# Fitting a minibinder to a phosphopantetheine-binding protein

The target, a phosphopantetheine-binding protein from Acetobacteraceae: MTEHTPLTRSQMRDDIAKLLRMPAGEIGDDDDLGDLGLDSMRAMALLQRWTEGGLPLDFAEMAERPSLAAWWAAAERAQSKD

The starting minibinder, 93 residues long: PRFLAALLRRRLRAEDDGEEYSAALIRDRRRGSLGRERYLFAVSDPRNRIVAAYSYDPETREITEYEYDSKSPSLPRLAKEVLAEFIAEVEAQ

Structure prediction before any mutation:
Amino acid sequence: MTEHTPLTRSQMRDDIAKLLRMPAGEIGDDDDLGDLGLDSMRAMALLQRWTEGGLPLDFAEMAERPSLAAWWAAAERAQSKD
Amino acid sequence: PRFLAALLRRRLRAEDDGEEYSAALIRDRRRGSLGRERYLFAVSDPRNRIVAAYSYDPETREITEYEYDSKSPSLPRLAKEVLAEFIAEVEAQ
């Protein structure tokens, strides 16, 4: 039941911020993450890390809507199934 | 214009394990580096684990393999066939 620590929205933002080497507070909910510097290879590596931590997200879906709000909504849905 | 966008998707069935994989071609418009568009082709198993990935540079036609462990011996060949089909489709435009 509690085998995985859920990813929070704040932790998701922090993970993205660290990858982009920018302050987490400068990532707006609807900002295009690619505009902020996130490329497809780094996005893939990040999603793989979250998948290995127990949060399996669909990479193609994430690439179609590359924003914190959309990525969090997908993570929220995936985590509510546990 | 988005810097990431999923352009094409296909399901793949590997005969040797019977699993259904998902393939997607992602367009990647980088800022500030070489200024070139690149494509990432990623194959995922049913649990969304990426089990194969390739990048394609349409200007040089170079494909770089970023291989991940796959349980299917036939999947890498099948994935490359689908990648070739996707490249042809993108370049026909």
């Amino acid at each position: 039941m509690t085998e995985h620590t859920p990813l929070t929205r704040s932790q998701m933002r922090d993970d993205i911020a660290k990858l982009l080497r920018m302050p987490a507070g400068e990532i707006g909910d609807d900002d295009d993450l690619g505009d902020l510097g996130l490329d497809s290879m780094r996005a893939m590596a990040l999603l793989q890390r979250w998948t290995e931590g127990g949060l399996p997200l669909d990479f193609a879906e994430m690439a179609e809507r590359p924003s914190l709000a959309a990525w969090w909504a997908a993570a929220e849905r995936a985590q509510s199934k546990d | 214009p988005r810097f990431l966008a999923a352009l094409l998707r296909r399901r793949l069935r590997a005969e040797d394990d019977g699993e259904e994989y998902s393939a997607a071609l992602i367009r990647d418009r980088r800022r500030g580096s070489l200024g070139r568009e690149r494509y990432l082709f990623a194959v995922s198993d049913p649990r969304n684990r990426i089990v194969a990935a390739y990048s394609y540079d349409p200007e040089t036609r170079e494909i770089t393999e970023y291989e991940y462990d796959s349980k299917s011996p036939s999947l890498p060949r099948l994935a490359k066939e689908v990648l070739a089909e996707f490249i042809a489709e993108v370049e026909a435009q």

The target's site is built from helices and loops. It mixes nonpolar residues, including Met41, Met44, Phe59, Ala63 and Pro66, with polar Ser40 and Gln48 and acidic Asp32, Asp35, Asp39 and Glu64. The binder faces it with four strands and neighboring loops.

All structures and binding changes here are computational predictions, not observations. Each trial modifies the parent, the best design so far.

## The binder's N-terminus and sheet

Q: What does serine in place of the binder's Pro1 do?

A: It is predicted to improve binding and is carried forward. Proline only grazes target Asp35, whereas serine hydrogen-bonds to target Asp32 and rests against target Pro66. Binder Arg2 and Arg30 also gain polar contacts with target Asp35. A small hydrogen-bond donor seems to suit this acidic edge.

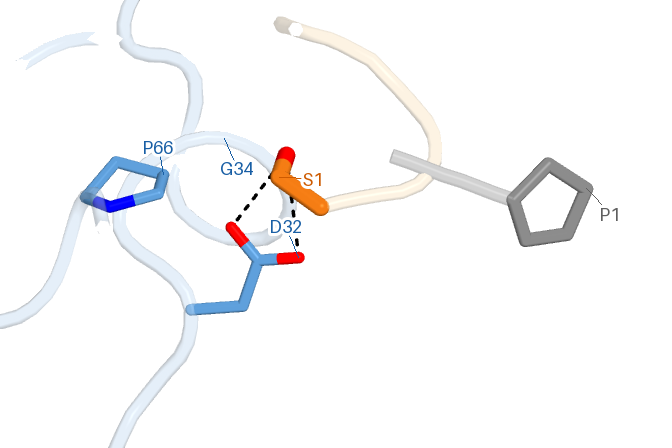
Serine (orange) in place of Pro1 (gray, overlaid), with target Asp32, Gly34 and Pro66 in blue. These views use one predicted model apiece and draw its polar contacts as dashes; a bond that most other predictions lack is treated as absent in the text.

Q: How does the binder fare with glycine in place of Phe3, tryptophan in place of Leu4 and valine in place of Ile26?

A: It is predicted to bind worse. Leucine touches target Ser40, while tryptophan extends to target Ala43, Pro66 and Trp71, among others. Valine keeps isoleucine's partners. Glycine, however, largely gives up the phenyl ring's packing against target Gly34 and Asp35, and nearby polar contacts disappear. That loss may outweigh the gains, though the substitutions are not separated here.

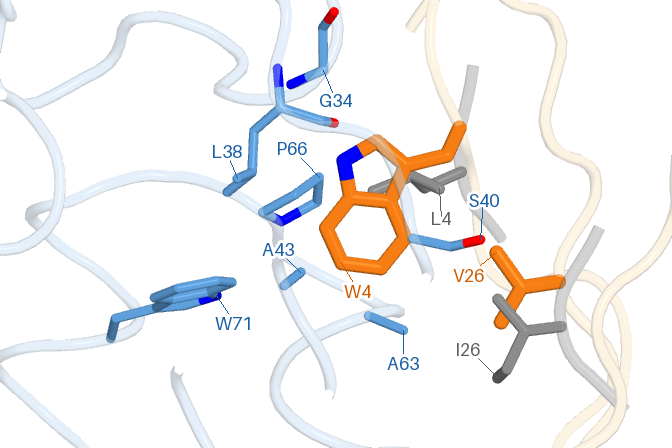
Tryptophan in place of Leu4 and valine in place of Ile26, with target Leu38, Ser40, Ala63 and Trp71.

Q: What follows from arginine in place of Ala6, lysine in place of Leu40 and phenylalanine in place of Tyr66?

A: Predicted binding is far worse, and no reliable complex emerges. In the parent, binder Leu40 lies against target Ser40, Met41, Met44 and Phe59. Burying a charge there could be costly, but the other substitutions may contribute.

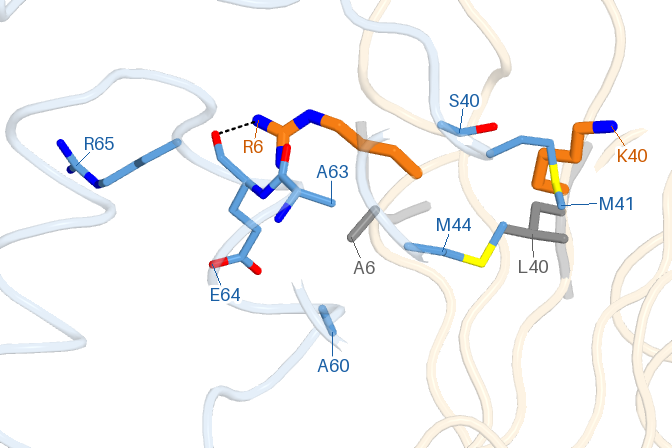
Lysine in place of Leu40 and arginine in place of Ala6, with target Met41, Met44, Ala60 and Glu64.

Q: What is the effect of valine in place of Ala42, on the binder's third strand?

A: It is expected to hurt. Both side chains touch target Phe59, while contacts shift around the binder's N-terminus and its Arg2 loses the salt bridge to target Asp35. The branched side chain may alter how the sheet sits.

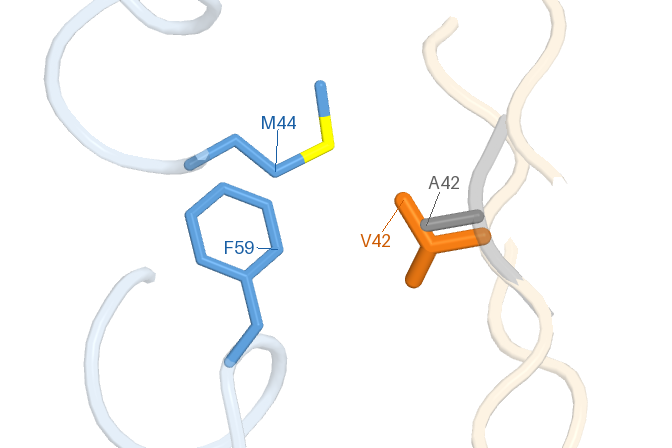
Valine in place of Ala42, with target Met44 and Phe59.

Q: What about tryptophan in place of Leu4, valine in place of Ala6 and proline in place of Leu34?

A: This design comes out ahead in the prediction and becomes the parent. Beyond leucine's contact with target Ser40, tryptophan reaches the target's Asp39, Ala43, Ala63, Pro66 and Trp71 and hydrogen-bonds to its Leu38 backbone. Valine adds target Ala63, and binder position 34 has no lasting contact before or after. The broad indole ring, now with binder Phe3 retained, is a plausible contributor, but this trial cannot apportion credit.

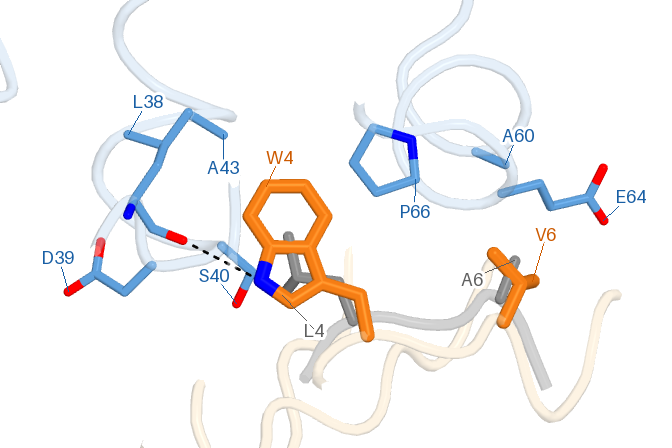
Tryptophan in place of Leu4 and valine in place of Ala6, with target Leu38, Ala43, Glu64 and Pro66.

## The binder's polar contacts and neighboring strands

Q: How does glycine in place of the binder's loop residue Asn48 compare?

A: It scores below the parent. Asparagine lies along target Pro56, Leu57 and Asp58, whereas glycine only brushes the surface. Lost packing and a looser loop are both possible causes.

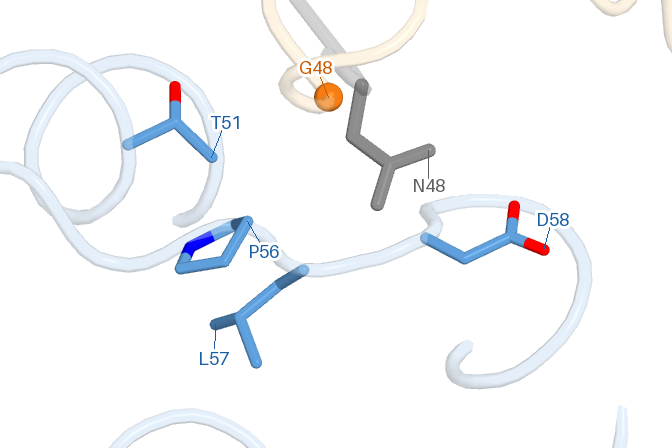
Glycine in place of Asn48, with target Thr51, Pro56, Leu57 and Asp58.

Q: What happens with leucine in place of Arg9, glutamate in place of Arg31 and glycine in place of Ala53?

A: The set is predicted to impair binding greatly, and the binder cannot be placed with confidence. The parent's Arg9 pairs with target Glu64, its Arg31 hydrogen-bonds to the backbone of target Asp35, and its Ala53 touches target Met44. Making the binder more negative beside an acidic surface probably contributes.

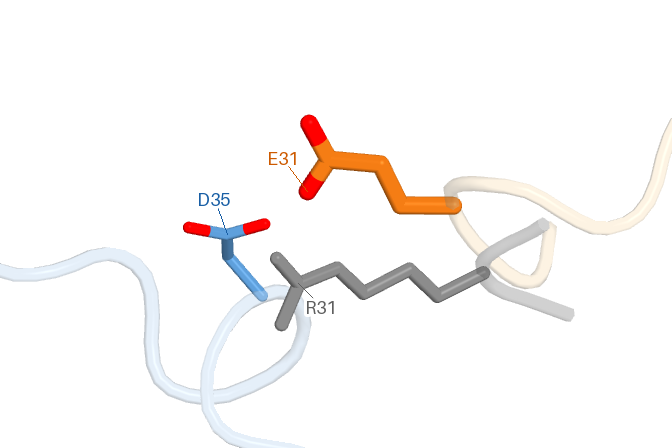
Glutamate in place of Arg31, overlaid on the parent's pose, with target Asp35.

Q: How does the binder do with arginine in place of Val6, tyrosine in place of Arg9 and serine in place of Leu40?

A: It comes out far behind in the prediction. The new arginine takes over the salt bridge to target Glu64, while tyrosine finds no stable partner. Serine hydrogen-bonds to target Ser40 but abandons leucine's packing against target Met41, Met44 and Phe59. The polar gains apparently do not repay the losses.

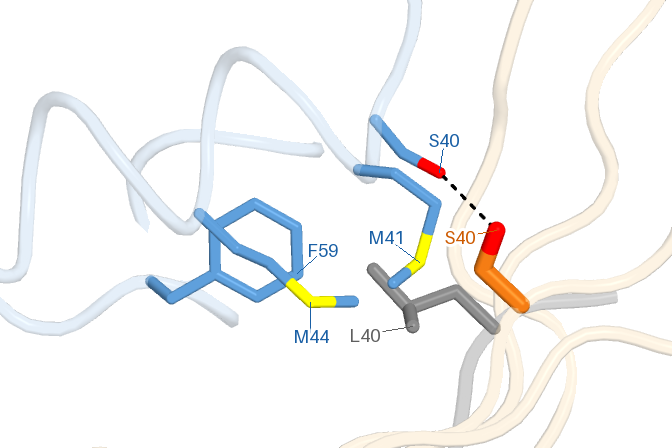
Serine in place of binder Leu40, with target Ser40, Met41, Met44 and Phe59.

Q: What does glutamine in place of Ser1 do?

A: It is expected to hurt binding. Serine's contacts with target Asp32 and Pro66 vanish without replacement. Glutamine can also donate hydrogen bonds, but may be too long and mobile here.

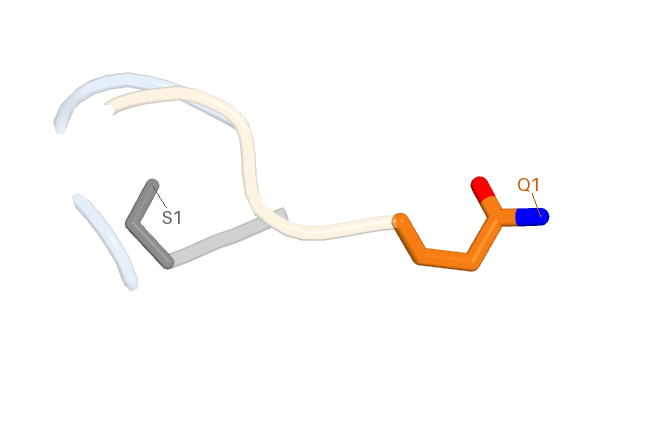
Glutamine in place of Ser1, with the parent overlaid on the new pose.

Q: And valine in place of Ile26, by itself?

A: Predicted binding is about unchanged, so the parent stays. Either residue touches target Phe59 and Ala63, suggesting that isoleucine's extra carbon matters little. This points toward glycine at binder position 3 as the liability in the earlier combination, although the parent differs.

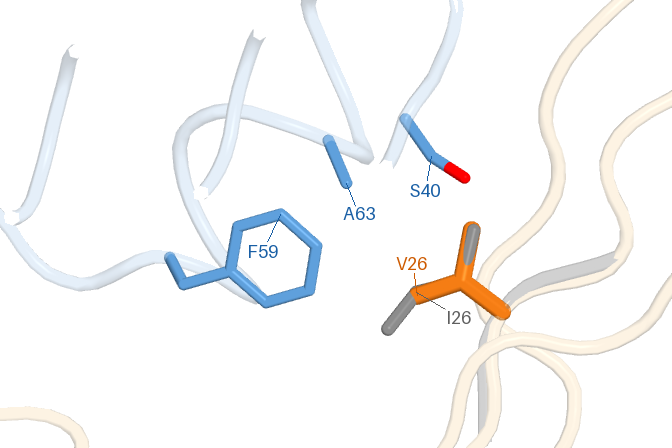
Valine in place of Ile26, with target Ser40, Phe59 and Ala63.

## Around the target's methionines

Q: What is the effect of leucine in place of the binder's Tyr66?

A: The design is predicted to bind better and is the new parent. Both loop residues touch target Met41, and binder Ile50 loses contact with target Phe59. Leucine may fit the methionine more comfortably, but the contacts do not explain the gain.

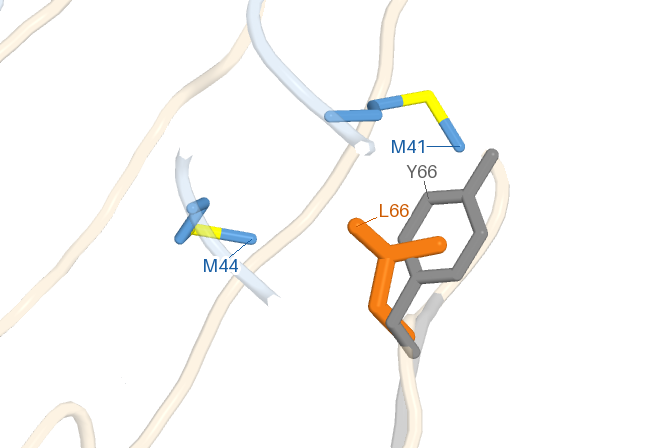
Leucine in place of Tyr66, with target Met41 and Met44.

Q: What about proline in place of that Leu66?

A: It scores below the parent. Proline scarcely reaches target Met41, and binder Tyr68 loses its contact with target Gln48. The short, rigid ring may both reduce packing and reshape the loop.

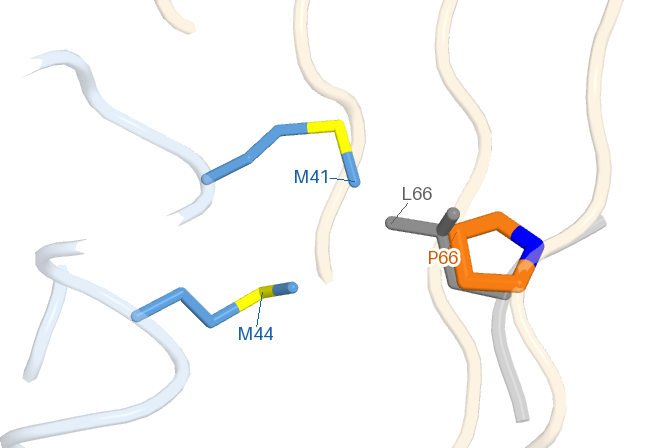
Proline in place of binder Leu66, with target Met41 and Met44.

Q: What comes of valine in place of Phe3, phenylalanine in place of Leu40 and leucine in place of Tyr68?

A: Together they are predicted to impair binding. Valine keeps target Gly34 but loses Asp35. Phenylalanine retains only target Ser40, and leucine loses tyrosine's contacts with target Met44 and Gln48. All the replacements are hydrophobic, yet each sheds contacts, which suggests that shape matters too.

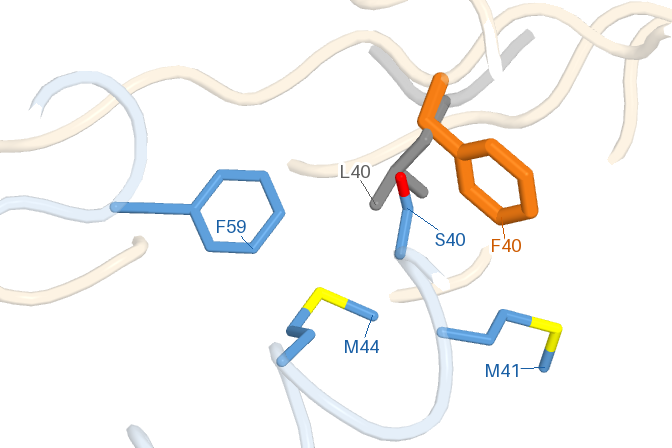
Phenylalanine in place of Leu40, with target Ser40, Met41, Met44 and Phe59.

Q: How does proline in place of Tyr68 fare?

A: It comes out behind in the prediction. Tyrosine lies against target Met44 and Gln48, while proline makes no persistent contact. As with leucine here, the aromatic ring's reach seems to be missed.

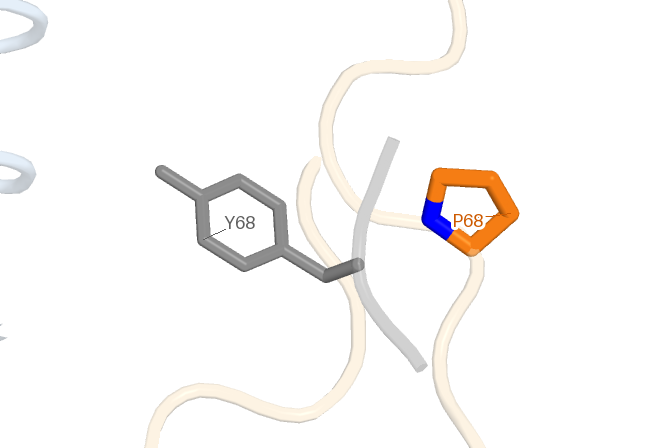
Proline in place of Tyr68, with the parent overlaid on the new pose.

Q: What does tyrosine in place of Ala53 do on the binder's fourth strand?

A: It is expected to hurt greatly. Alanine touches target Met44, and tyrosine adds target Met41, so lost contacts are not the explanation. The ring may crowd a place where sheet and helix approach closely.

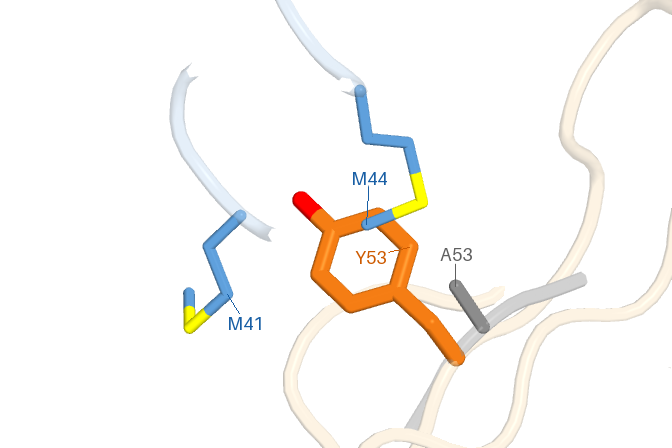
Tyrosine in place of Ala53, with target Met41 and Met44.

## The binder's first strand and its surroundings

Q: What results from glutamate in place of Trp4, isoleucine in place of Ser55 and valine in place of Tyr68?

A: The design is predicted to bind far worse. Isoleucine packs against target Met41, which serine only skims, but glutamate and valine both disengage from the target. Losing both aromatic side chains probably outweighs that addition.

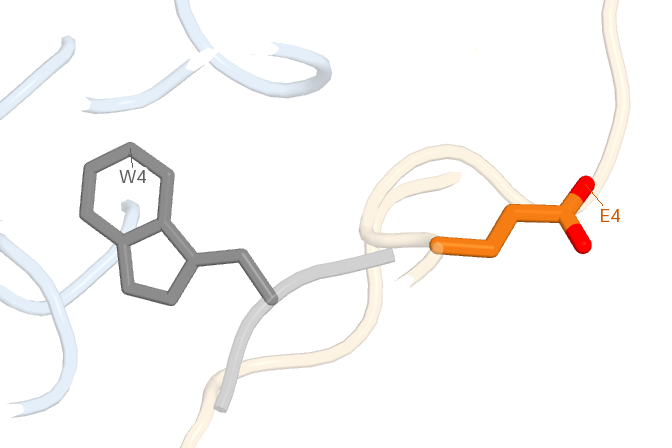
Glutamate in place of Trp4, with the parent overlaid on the new pose.

Q: How does asparagine in place of Ser1 compare?

A: It scores below the parent. Like glutamine, it fails to keep serine's contacts with target Asp32 and Pro66, suggesting that polarity alone is insufficient.

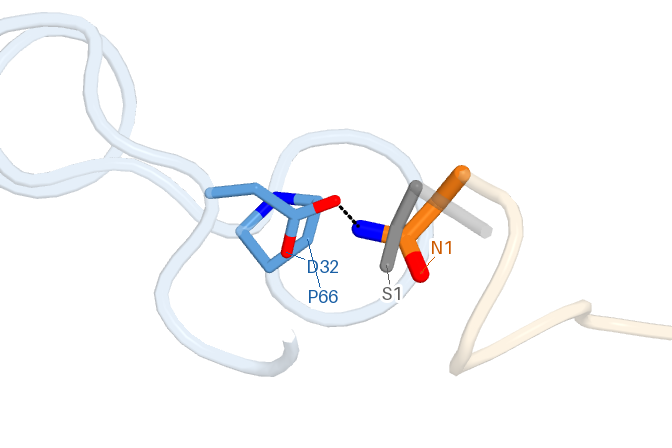
Asparagine in place of Ser1, with target Asp32 and Pro66.

Q: What happens with histidine in place of Trp4?

A: It is predicted to impair binding severely. Histidine preserves the hydrogen bond to the target's Leu38 backbone and still touches its Ser40, but loses the wider packing, including target Ala43, Ala63, Pro66 and Trp71. Tryptophan's advantage therefore seems to lie in its large nonpolar surface.

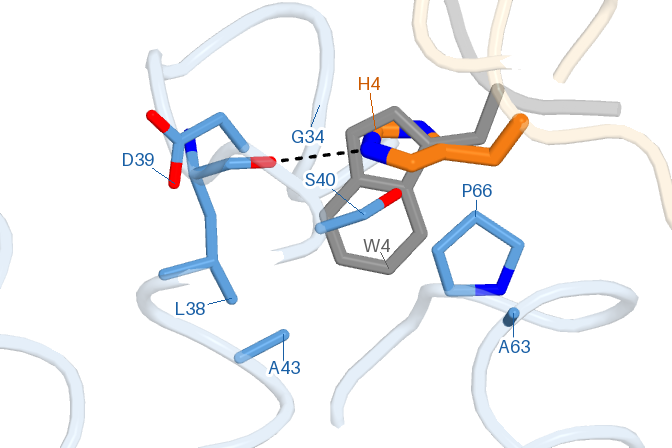
Histidine in place of Trp4, with target Leu38, Ser40, Ala43, Ala63 and Pro66.

## The whole interface

The best design carries Ser1, Trp4, Val6, Pro34 and Leu66. It is predicted to bind far better than the starting design, with a confidently modelled interface.

Its sequence: SRFWAVLLRRRLRAEDDGEEYSAALIRDRRRGSPGRERYLFAVSDPRNRIVAAYSYDPETREITELEYDSKSPSLPRLAKEVLAEFIAEVEAQ

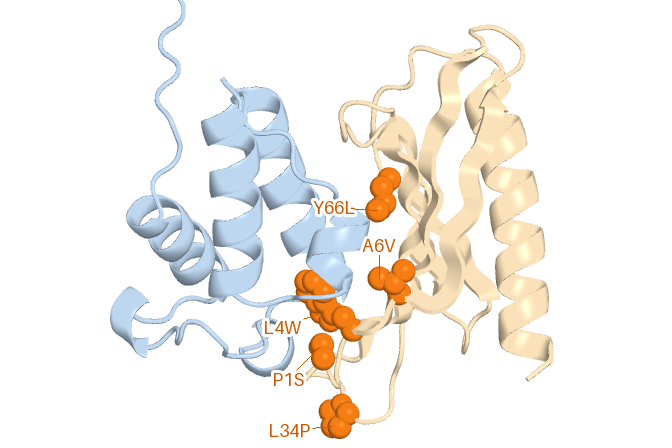
The final complex, with the target pale blue, the binder pale orange and the side chains that differ from the start as orange spheres.

The predictions favor a binder with tryptophan at position 4, combining broad packing with a backbone hydrogen bond, and serine at position 1 beside target Asp32. Against the target's methionines and Phe59, they favor leucine at binder position 66, tyrosine at 68 and small alanines at 42 and 53. The binder's Asn48 is preferred to glycine, while position 26 accepts isoleucine or valine.

Evidence from combined substitutions also supports keeping the binder's Phe3 and Leu40 for packing, and its Arg9 and Arg31 opposite the target's acidic residues. The predictions disfavor added bulk at binder positions 42 and 53, proline at 66 or 68, amide side chains at 1, a smaller ring at 4 and, less certainly, polar or charged side chains at 40.